# Fitting a helical minibinder to a site of mixed charge and nonpolar surface

A protein surface that mixes acidic, basic and nonpolar side chains poses an awkward chemical problem. A partner must cover the nonpolar groups while compensating any charge that it strips of water, and a side chain suited to one patch may be unsuited to the next. The surface studied here belonged to a contact-dependent growth inhibition system immunity protein from Paenibacillus, possibly a single domain of it, and the binder was a 71-residue minibinder. All structures and binding effects were predicted by models, and experiments might show otherwise.

Target sequence: MNFNKNDLTIRKLRELNGDMGEVISDEISPLSVWYAGIQNIQLLNLDDGDVAKLIRQNLILEFAIPESIRRLNQLPTAGKIYVGELMNSFNHIKCEFWTRNVICTKESCEFFKRLKSHPLLVHFQWELEEEKQDYFSDLKKMISTLEEVLKRIGG

Starting binder sequence: SEEERIEELIREAVAKYLEAYLRSKEPREVERAALYFVNSVGEQRGFSEETLREIRRRVIEALRELAREAQ

The two are predicted to dock like this:
Amino acid sequence: MNFNKNDLTIRKLRELNGDMGEVISDEISPLSVWYAGIQNIQLLNLDDGDVAKLIRQNLILEFAIPESIRRLNQLPTAGKIYVGELMNSFNHIKCEFWTRNVICTKESCEFFKRLKSHPLLVHFQWELEEEKQDYFSDLKKMISTLEEVLKRIGG
Amino acid sequence: SEEERIEELIREAVAKYLEAYLRSKEPREVERAALYFVNSVGEQRGFSEETLREIRRRVIEALRELAREAQ
Repeated sequence: MNFNKNDLTIRKLRELNGDMGEVISDEISPLSVWYAGIQNIQLLNLDDGDVAKLIRQNLILEFAIPESIRRLNQLPTAGKIYVGELMNSFNHIKCEFWTRNVICTKESCEFFKRLKSHPLLVHFQWELEEEKQDYFSDLKKMISTLEEVLKRIGG
Repeated sequence: SEEERIEELIREAVAKYLEAYLRSKEPREVERAALYFVNSVGEQRGFSEETLREIRRRVIEALRELAREAQ
């Protein structure tokens, strides 16, 4: 059964994970100000930079990962701060998450392997060759990480 | 002036990250850190997204040029 939960707010998604606490902005921590500020925004309405930040900060990954994959399937080079930011954000996910979420790990591994040959990536007009090399290096690193996790788990 | 404020942020970012950039085994990660610094500080200082995109580009160009000169 496929549920699309990206039309829920960040607060509601946290509630589904059992996190009922208020997000407190202390006004000194830019991270806490940012996170408090997105609580009432639907996940599907966050820009690519905010979704990438959810991933980098390992927040609500059970929902942020499917939404990220959906966006990457539409545009492999998605990002706000740099080309490929969304894809590379996955390299910041803690290994512990991958180990504990085997199905997600397998599905993500299959996805990133397919991403290498995605038409919009293959035909992307790179401004600099170095940017292309960086993107594929990051993608290879992500695939290697997932393969190593799956190997260690017994697959 | 606005250009002076732009150049100040560029110099700050370069000064903050140049040593790490020259020493790092993964200089592209240092470039990305510099871009996040520029975005965070620049938004706080009220620069437009268009201006921040230009500042980010110039910071990367400066780091790369200085690294080439250090060779």

At the start, helix 2 of the binder supplied most of the interface. Its Leu35, Tyr36 and Asn39 lay against the target's loop residue Ile81, while its Arg28 and Arg32 formed salt bridges with the target's Asp138. Each round tested one mutation on the best design so far.

## Round 1: R53K

R53K, in helix 3, left the ranking essentially unchanged and was not kept. Neither arginine nor lysine made a persistent contact with the target, so this exchange of positive side chains probably had little to act on.

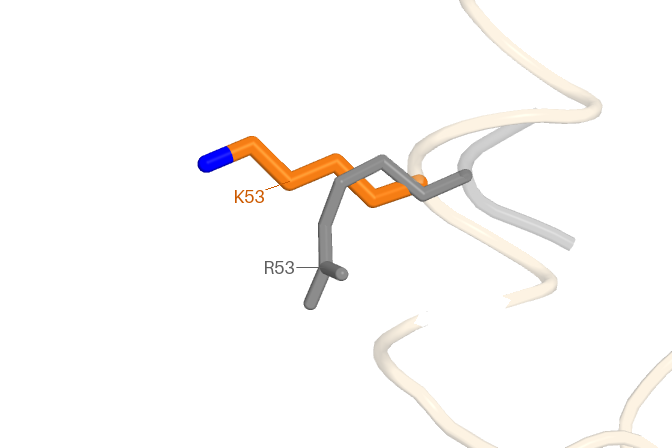
R53K, with the old side chain in gray and the new in orange; target residues, blue in the close-ups, are too distant to appear here. In every panel, a dashed line is a polar contact in that particular model; the discussion ignores those that don't recur across predictions.

## Round 2: R32A

The helix 2 mutation R32A was computed to be unfavorable. The binder's arginine had rested against the target's Tyr82 and paired with its Asp138. Alanine has neither the reach nor the charge for this, which may explain why the variant could not be placed reliably on the target.

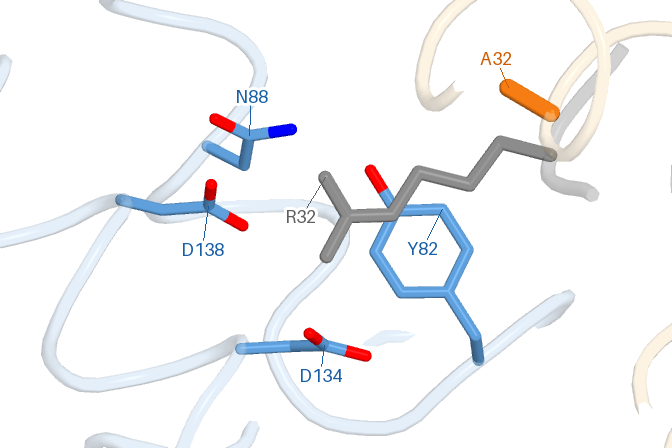
R32A beside target residues Tyr82, Asn88, Asp134 and Asp138.

## Round 3: R32K

R32K was expected to enhance affinity and was carried forward. Lysine kept arginine's contacts with the target's Tyr82 and Asp138 and added a salt bridge to Asp134. Its compact charged tip plausibly fitted better between these aspartates. The gain came even though the binder's Glu29 now lay near the like charge of target Asp134.

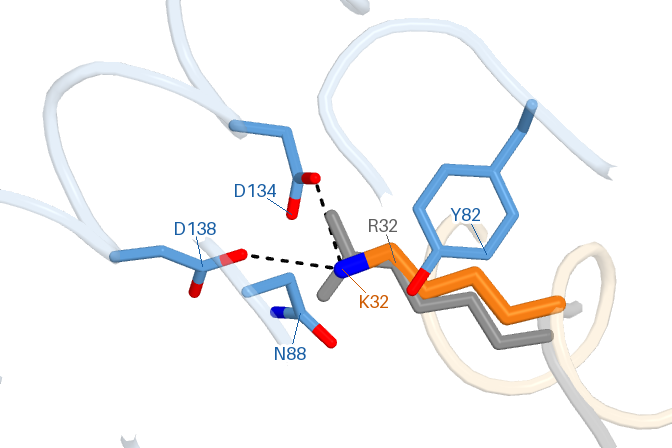
R32K with the target's Tyr82, Asn88, Asp134 and Asp138.

## Round 4: R64Y

With R64Y, in helix 3, the design ranked far lower. In the best design so far, this arginine lay against the target's Leu128 and formed a salt bridge with Glu131. The variant's binding arrangement was uncertain, but tyrosine could not have supplied a positive partner for this acidic stretch.

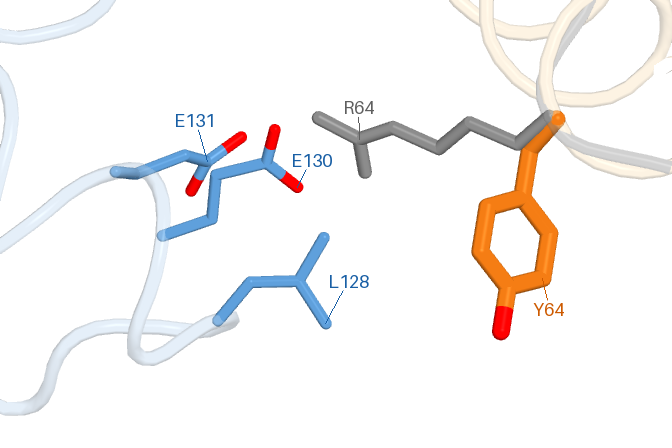
R64Y laid onto the earlier design's pose, near target Leu128, Glu130 and Glu131.

## Round 5: R56L

R56L, also in helix 3, was expected to reduce affinity sharply. The binder's Arg56 had packed against the target's Ile81, and the leucine variant yielded no dependable model of the complex. Although leucine is nonpolar, its shorter, branched chain may have been unable to follow the same path to the isoleucine.

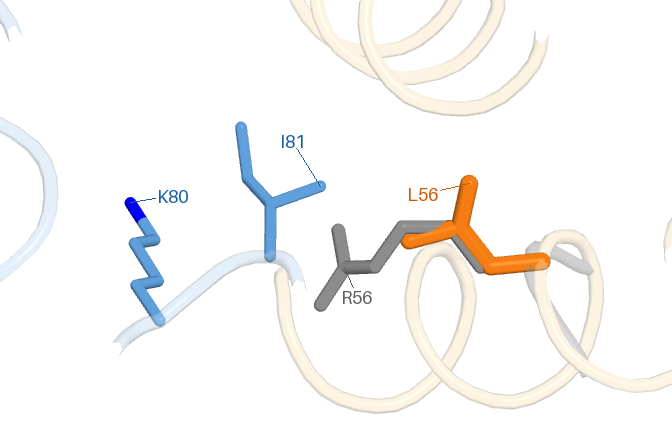
R56L superimposed on the earlier pose, with target Lys80 and Ile81.

## Round 6: N39W

The design carrying N39W, in helix 2, ranked lower. Asparagine had touched the target's Ile81, and tryptophan touched both Ile81 and Lys80. Meanwhile, the binder's Arg56 exchanged its packing on Ile81 for a hydrogen bond to that residue's backbone. The broader contact thus brought no benefit, perhaps because it disturbed the fit around the loop.

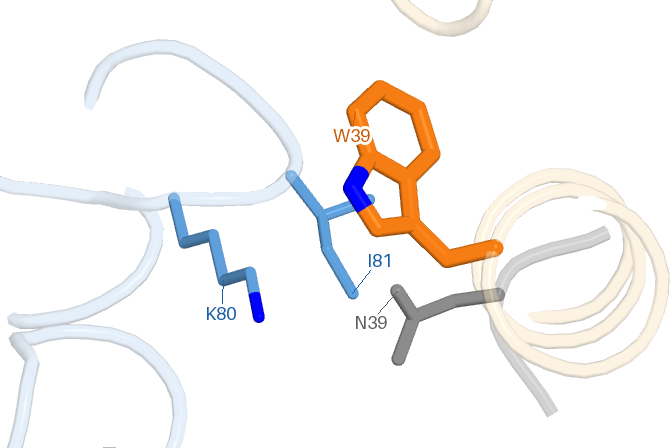
N39W against the target's Lys80 and Ile81.

## Round 7: E43I

E43I was computed to be strongly unfavorable. This helix 2 glutamate had formed a salt bridge with the target's Lys80, and without it the binder's placement became unreliable. Isoleucine offers nothing to a lysine's charge, so the lost pairing was a likely cause.

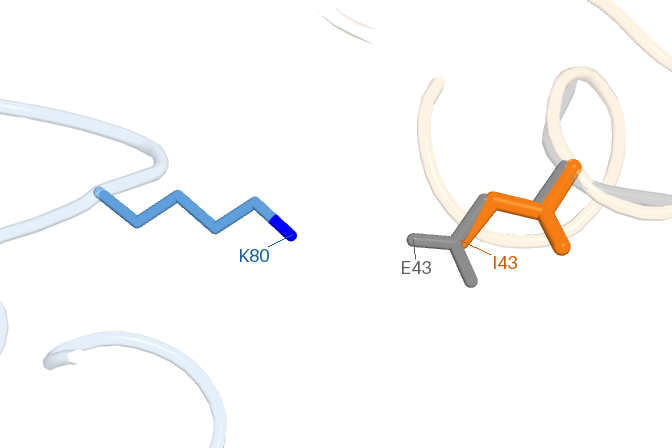
E43I laid onto the earlier pose, next to target Lys80.

## Round 8: Q44Y

Q44Y ranked higher and joined R32K in the best design so far. The helix 2 glutamine had made no lasting contact. Tyrosine packed against the target's Glu27, Pro30 and Val33 and hydrogen-bonded to the backbone of Glu27. An aromatic ring with a polar tip suits nonpolar surface bordered by exposed backbone, and this apparently outweighed the loss of a hydrogen bond between binder Tyr36 and target Arg56.

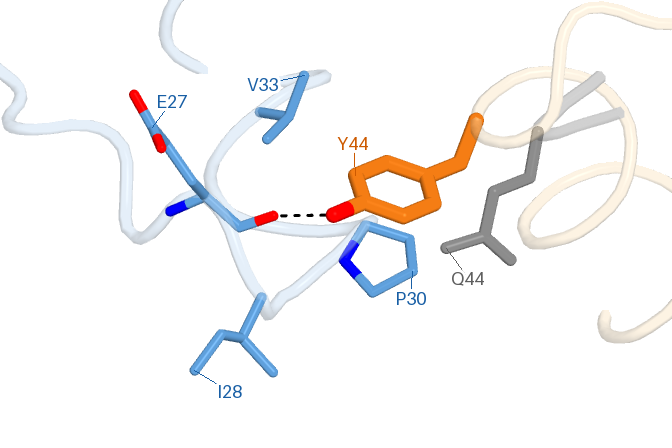
Q44Y among target residues Glu27, Ile28, Pro30 and Val33.

## Round 9: N39F

A large reduction in affinity was expected from N39F. Phenylalanine touched the target's Ile81, as asparagine had, but its surroundings shifted. The binder's Leu35 lost its packing on target Tyr82, its Tyr36 switched a hydrogen bond from Tyr82 to Glu85, and its Tyr44 left Pro30. Binder Arg56 gained a hydrogen bond to the Ile81 backbone. The ring seemed to unsettle the helix's position on the target.

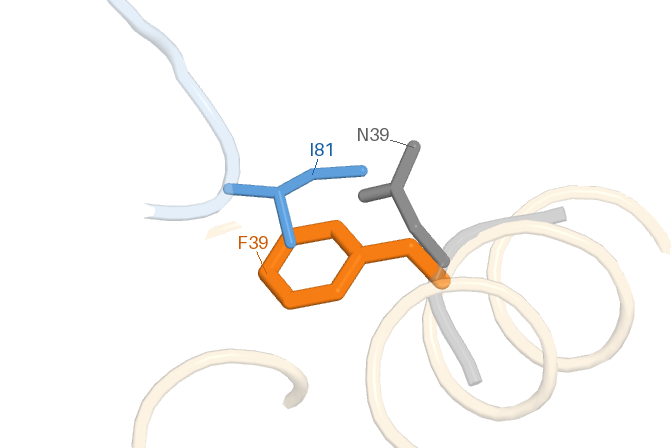
N39F beside the target's Ile81.

## Round 10: L35V

The conservative mutation L35V ranked far lower. From helix 2, leucine had covered the target's Ile81 and Tyr82, whereas the valine variant had no well-defined bound position. Valine is shorter and less suited to helices, and either property could have contributed.

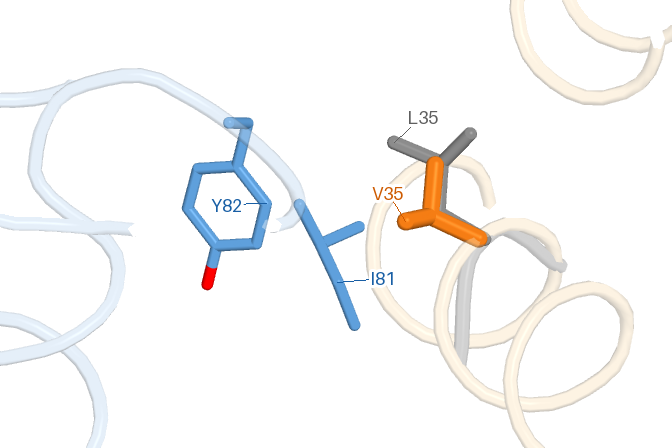
L35V superimposed on the earlier pose, facing target Ile81 and Tyr82.

## Round 11: E29R

The charge reversal E29R, in helix 2, was computed to be highly unfavorable. Glutamate had sat near the target's Asp134 and Asp138, but arginine paired with neither and approached the target's Lys141, trading one apparent repulsion for another. The binder's Tyr44 also lost its hydrogen bond to target Glu27 and its packing on Pro30, and binder Tyr36 again switched from Tyr82 to Glu85. Renewed packing of binder Arg64 on target Leu128 evidently did not compensate.

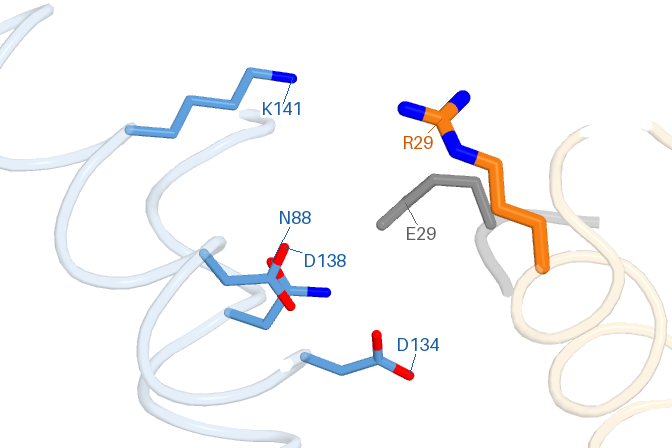
E29R with target Asn88, Asp134, Asp138 and Lys141.

## Round 12: S40K

S40K was expected to reduce affinity greatly. The serine, in helix 2, had only grazed the target's Pro30 and Lys53. No trustworthy complex emerged for the variant, possibly because it brought a long, positive side chain up against the target's own lysine.

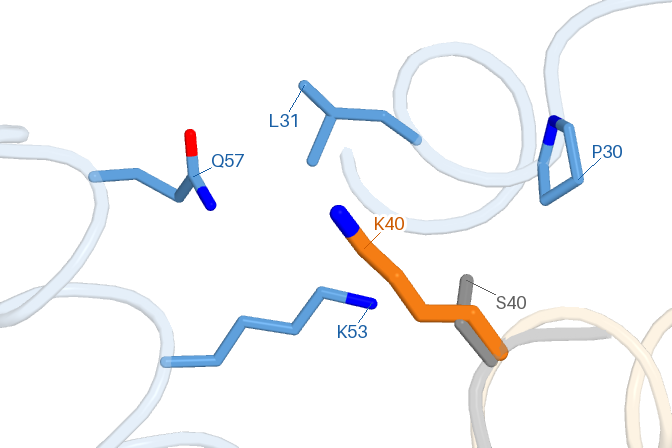
S40K laid onto the earlier pose, near target Pro30, Leu31, Lys53 and Gln57.

## Round 13: S40D

S40D was computed to be favorable and was retained alongside R32K and Q44Y. Aspartate turned serine's glancing contact into a salt bridge with the target's Lys53. Together with the preceding round, this suggested that the position called for a short side chain complementary to that lysine.

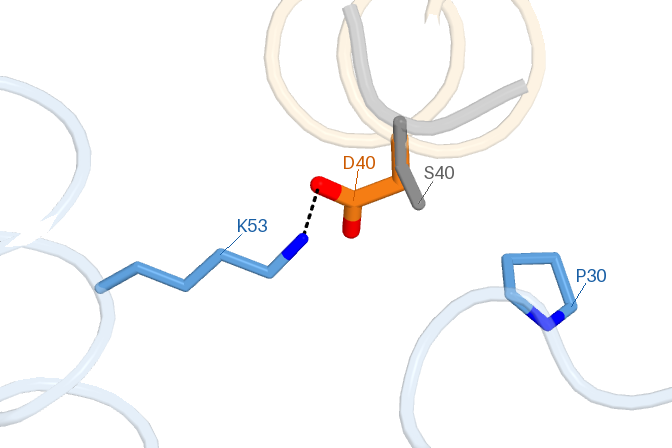
S40D with the target's Pro30 and Lys53.

## Round 14: N39I

N39I placed the design far lower in the ranking. Isoleucine preserved the contact with target Ile81, and binder Arg64 gained a salt bridge to target Glu130. However, the binder's Tyr44 stopped packing on target Glu27, and its Glu49 lost a salt bridge to target Lys80. Every bulkier, nonpolar replacement for Asn39 had fared worse, though tryptophan, the largest, cost least, so size alone was no explanation.

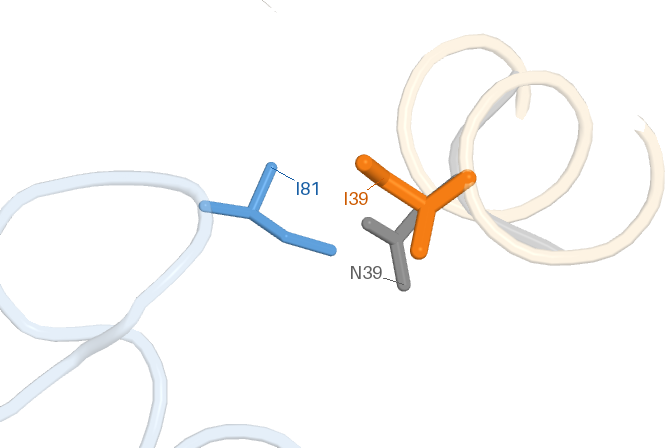
N39I next to target Ile81.

## Round 15: E43R

E43R was expected to reduce affinity. Arginine found a new salt bridge with the target's Asp50, but it placed a positive charge near Lys80, glutamate's former partner. The new pairing may explain why the penalty was milder than isoleucine's, although the rounds began from different designs.

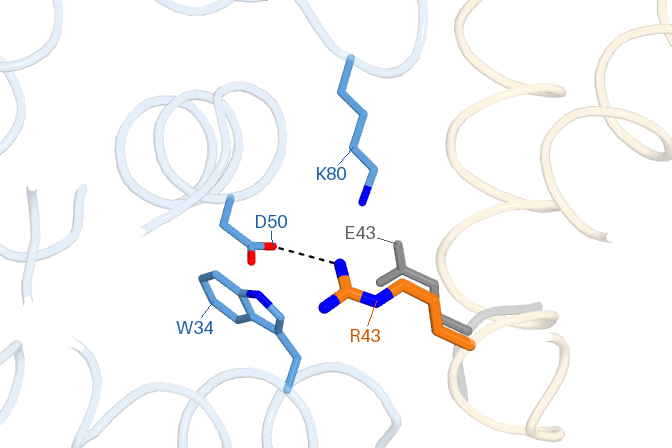
E43R among target residues Trp34, Asp50 and Lys80.

## Round 16: Y44R

The Y44R variant ranked much lower. Tyrosine had covered the target's Glu27, Ile28, Pro30 and Val33 and bonded to the Glu27 backbone, while arginine merely brushed Pro30. The salt bridge from binder Asp40 to target Lys53 also vanished, and hydrogen bonds from the binder's Tyr36 and Arg56 rearranged. A flexible, charged chain appeared to be a poor substitute for the ring.

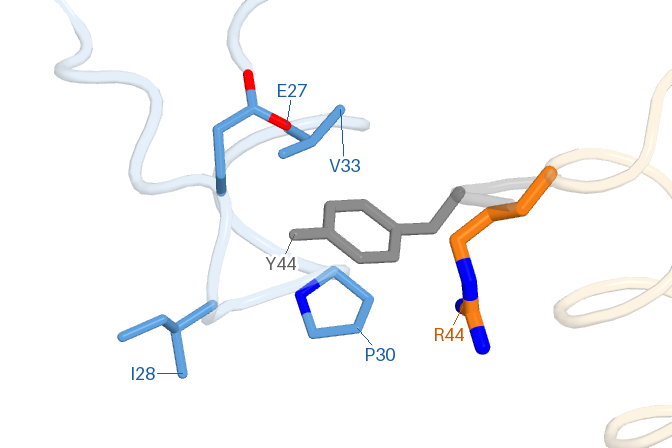
Y44R beside target Glu27, Ile28, Pro30 and Val33.

## Round 17: R56M

R56M was computed to be roughly neutral and was not adopted. Methionine packed on the target's Ile81 as arginine had, although binder Glu49 lost its salt bridge to target Lys80. Set against the leucine result, this implied that a long, flexible chain mattered more here than charge.

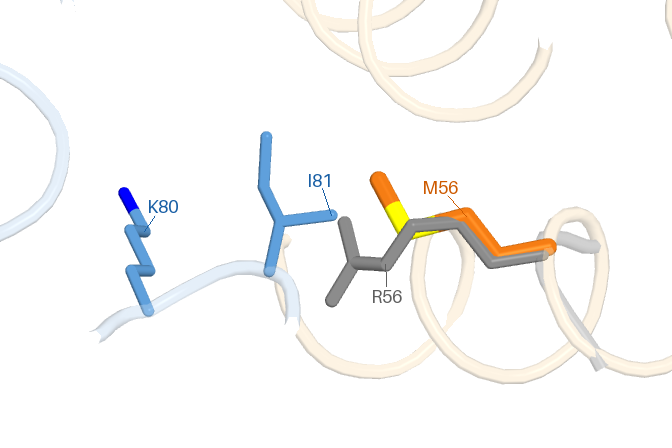
R56M with the target's Lys80 and Ile81.

## The resulting design and the site's preferences

The best design overall combined R32K, S40D and Q44Y. It ranked far higher than the start, and its interface was predicted with confidence.

Final binder sequence: SEEERIEELIREAVAKYLEAYLRSKEPREVEKAALYFVNDVGEYRGFSEETLREIRRRVIEALRELAREAQ

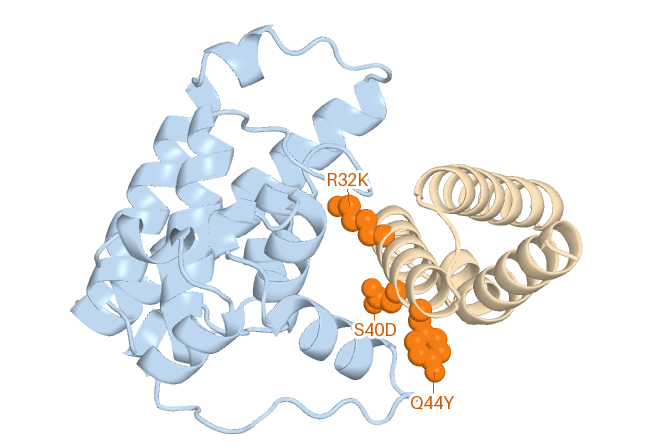
The final complex, with the target in pale blue, the binder in pale orange and the side chains that differ from the start as orange spheres.

The predictions favored a helix that packed around the target's Ile81 and Tyr82 and met each nearby charge individually. In the binder, Tyr36, Asn39 and a long side chain at position 56, arginine or methionine, covered this loop, while Tyr44 extended the interface over the target's Pro30 and Val33. Binder Lys32 complemented the target's Asp134 and Asp138, with help from Arg28 at Asp134. Acidic binder residues served the target's lysines, with Asp40 facing Lys53, and Glu43 and Glu49 facing Lys80. The binder's Leu35 and Arg64 also seemed worth preserving, although neither was among the final model's main contacts.

The predictions disfavored shortening the binder's side chains at positions 32 and 35, leucine at 56, bulky nonpolar residues at 39, and loss of the acid at 43. They also disfavored positive charge at 40, 43 and 44, and even at 29, where the target's nearby aspartates might have seemed to invite it.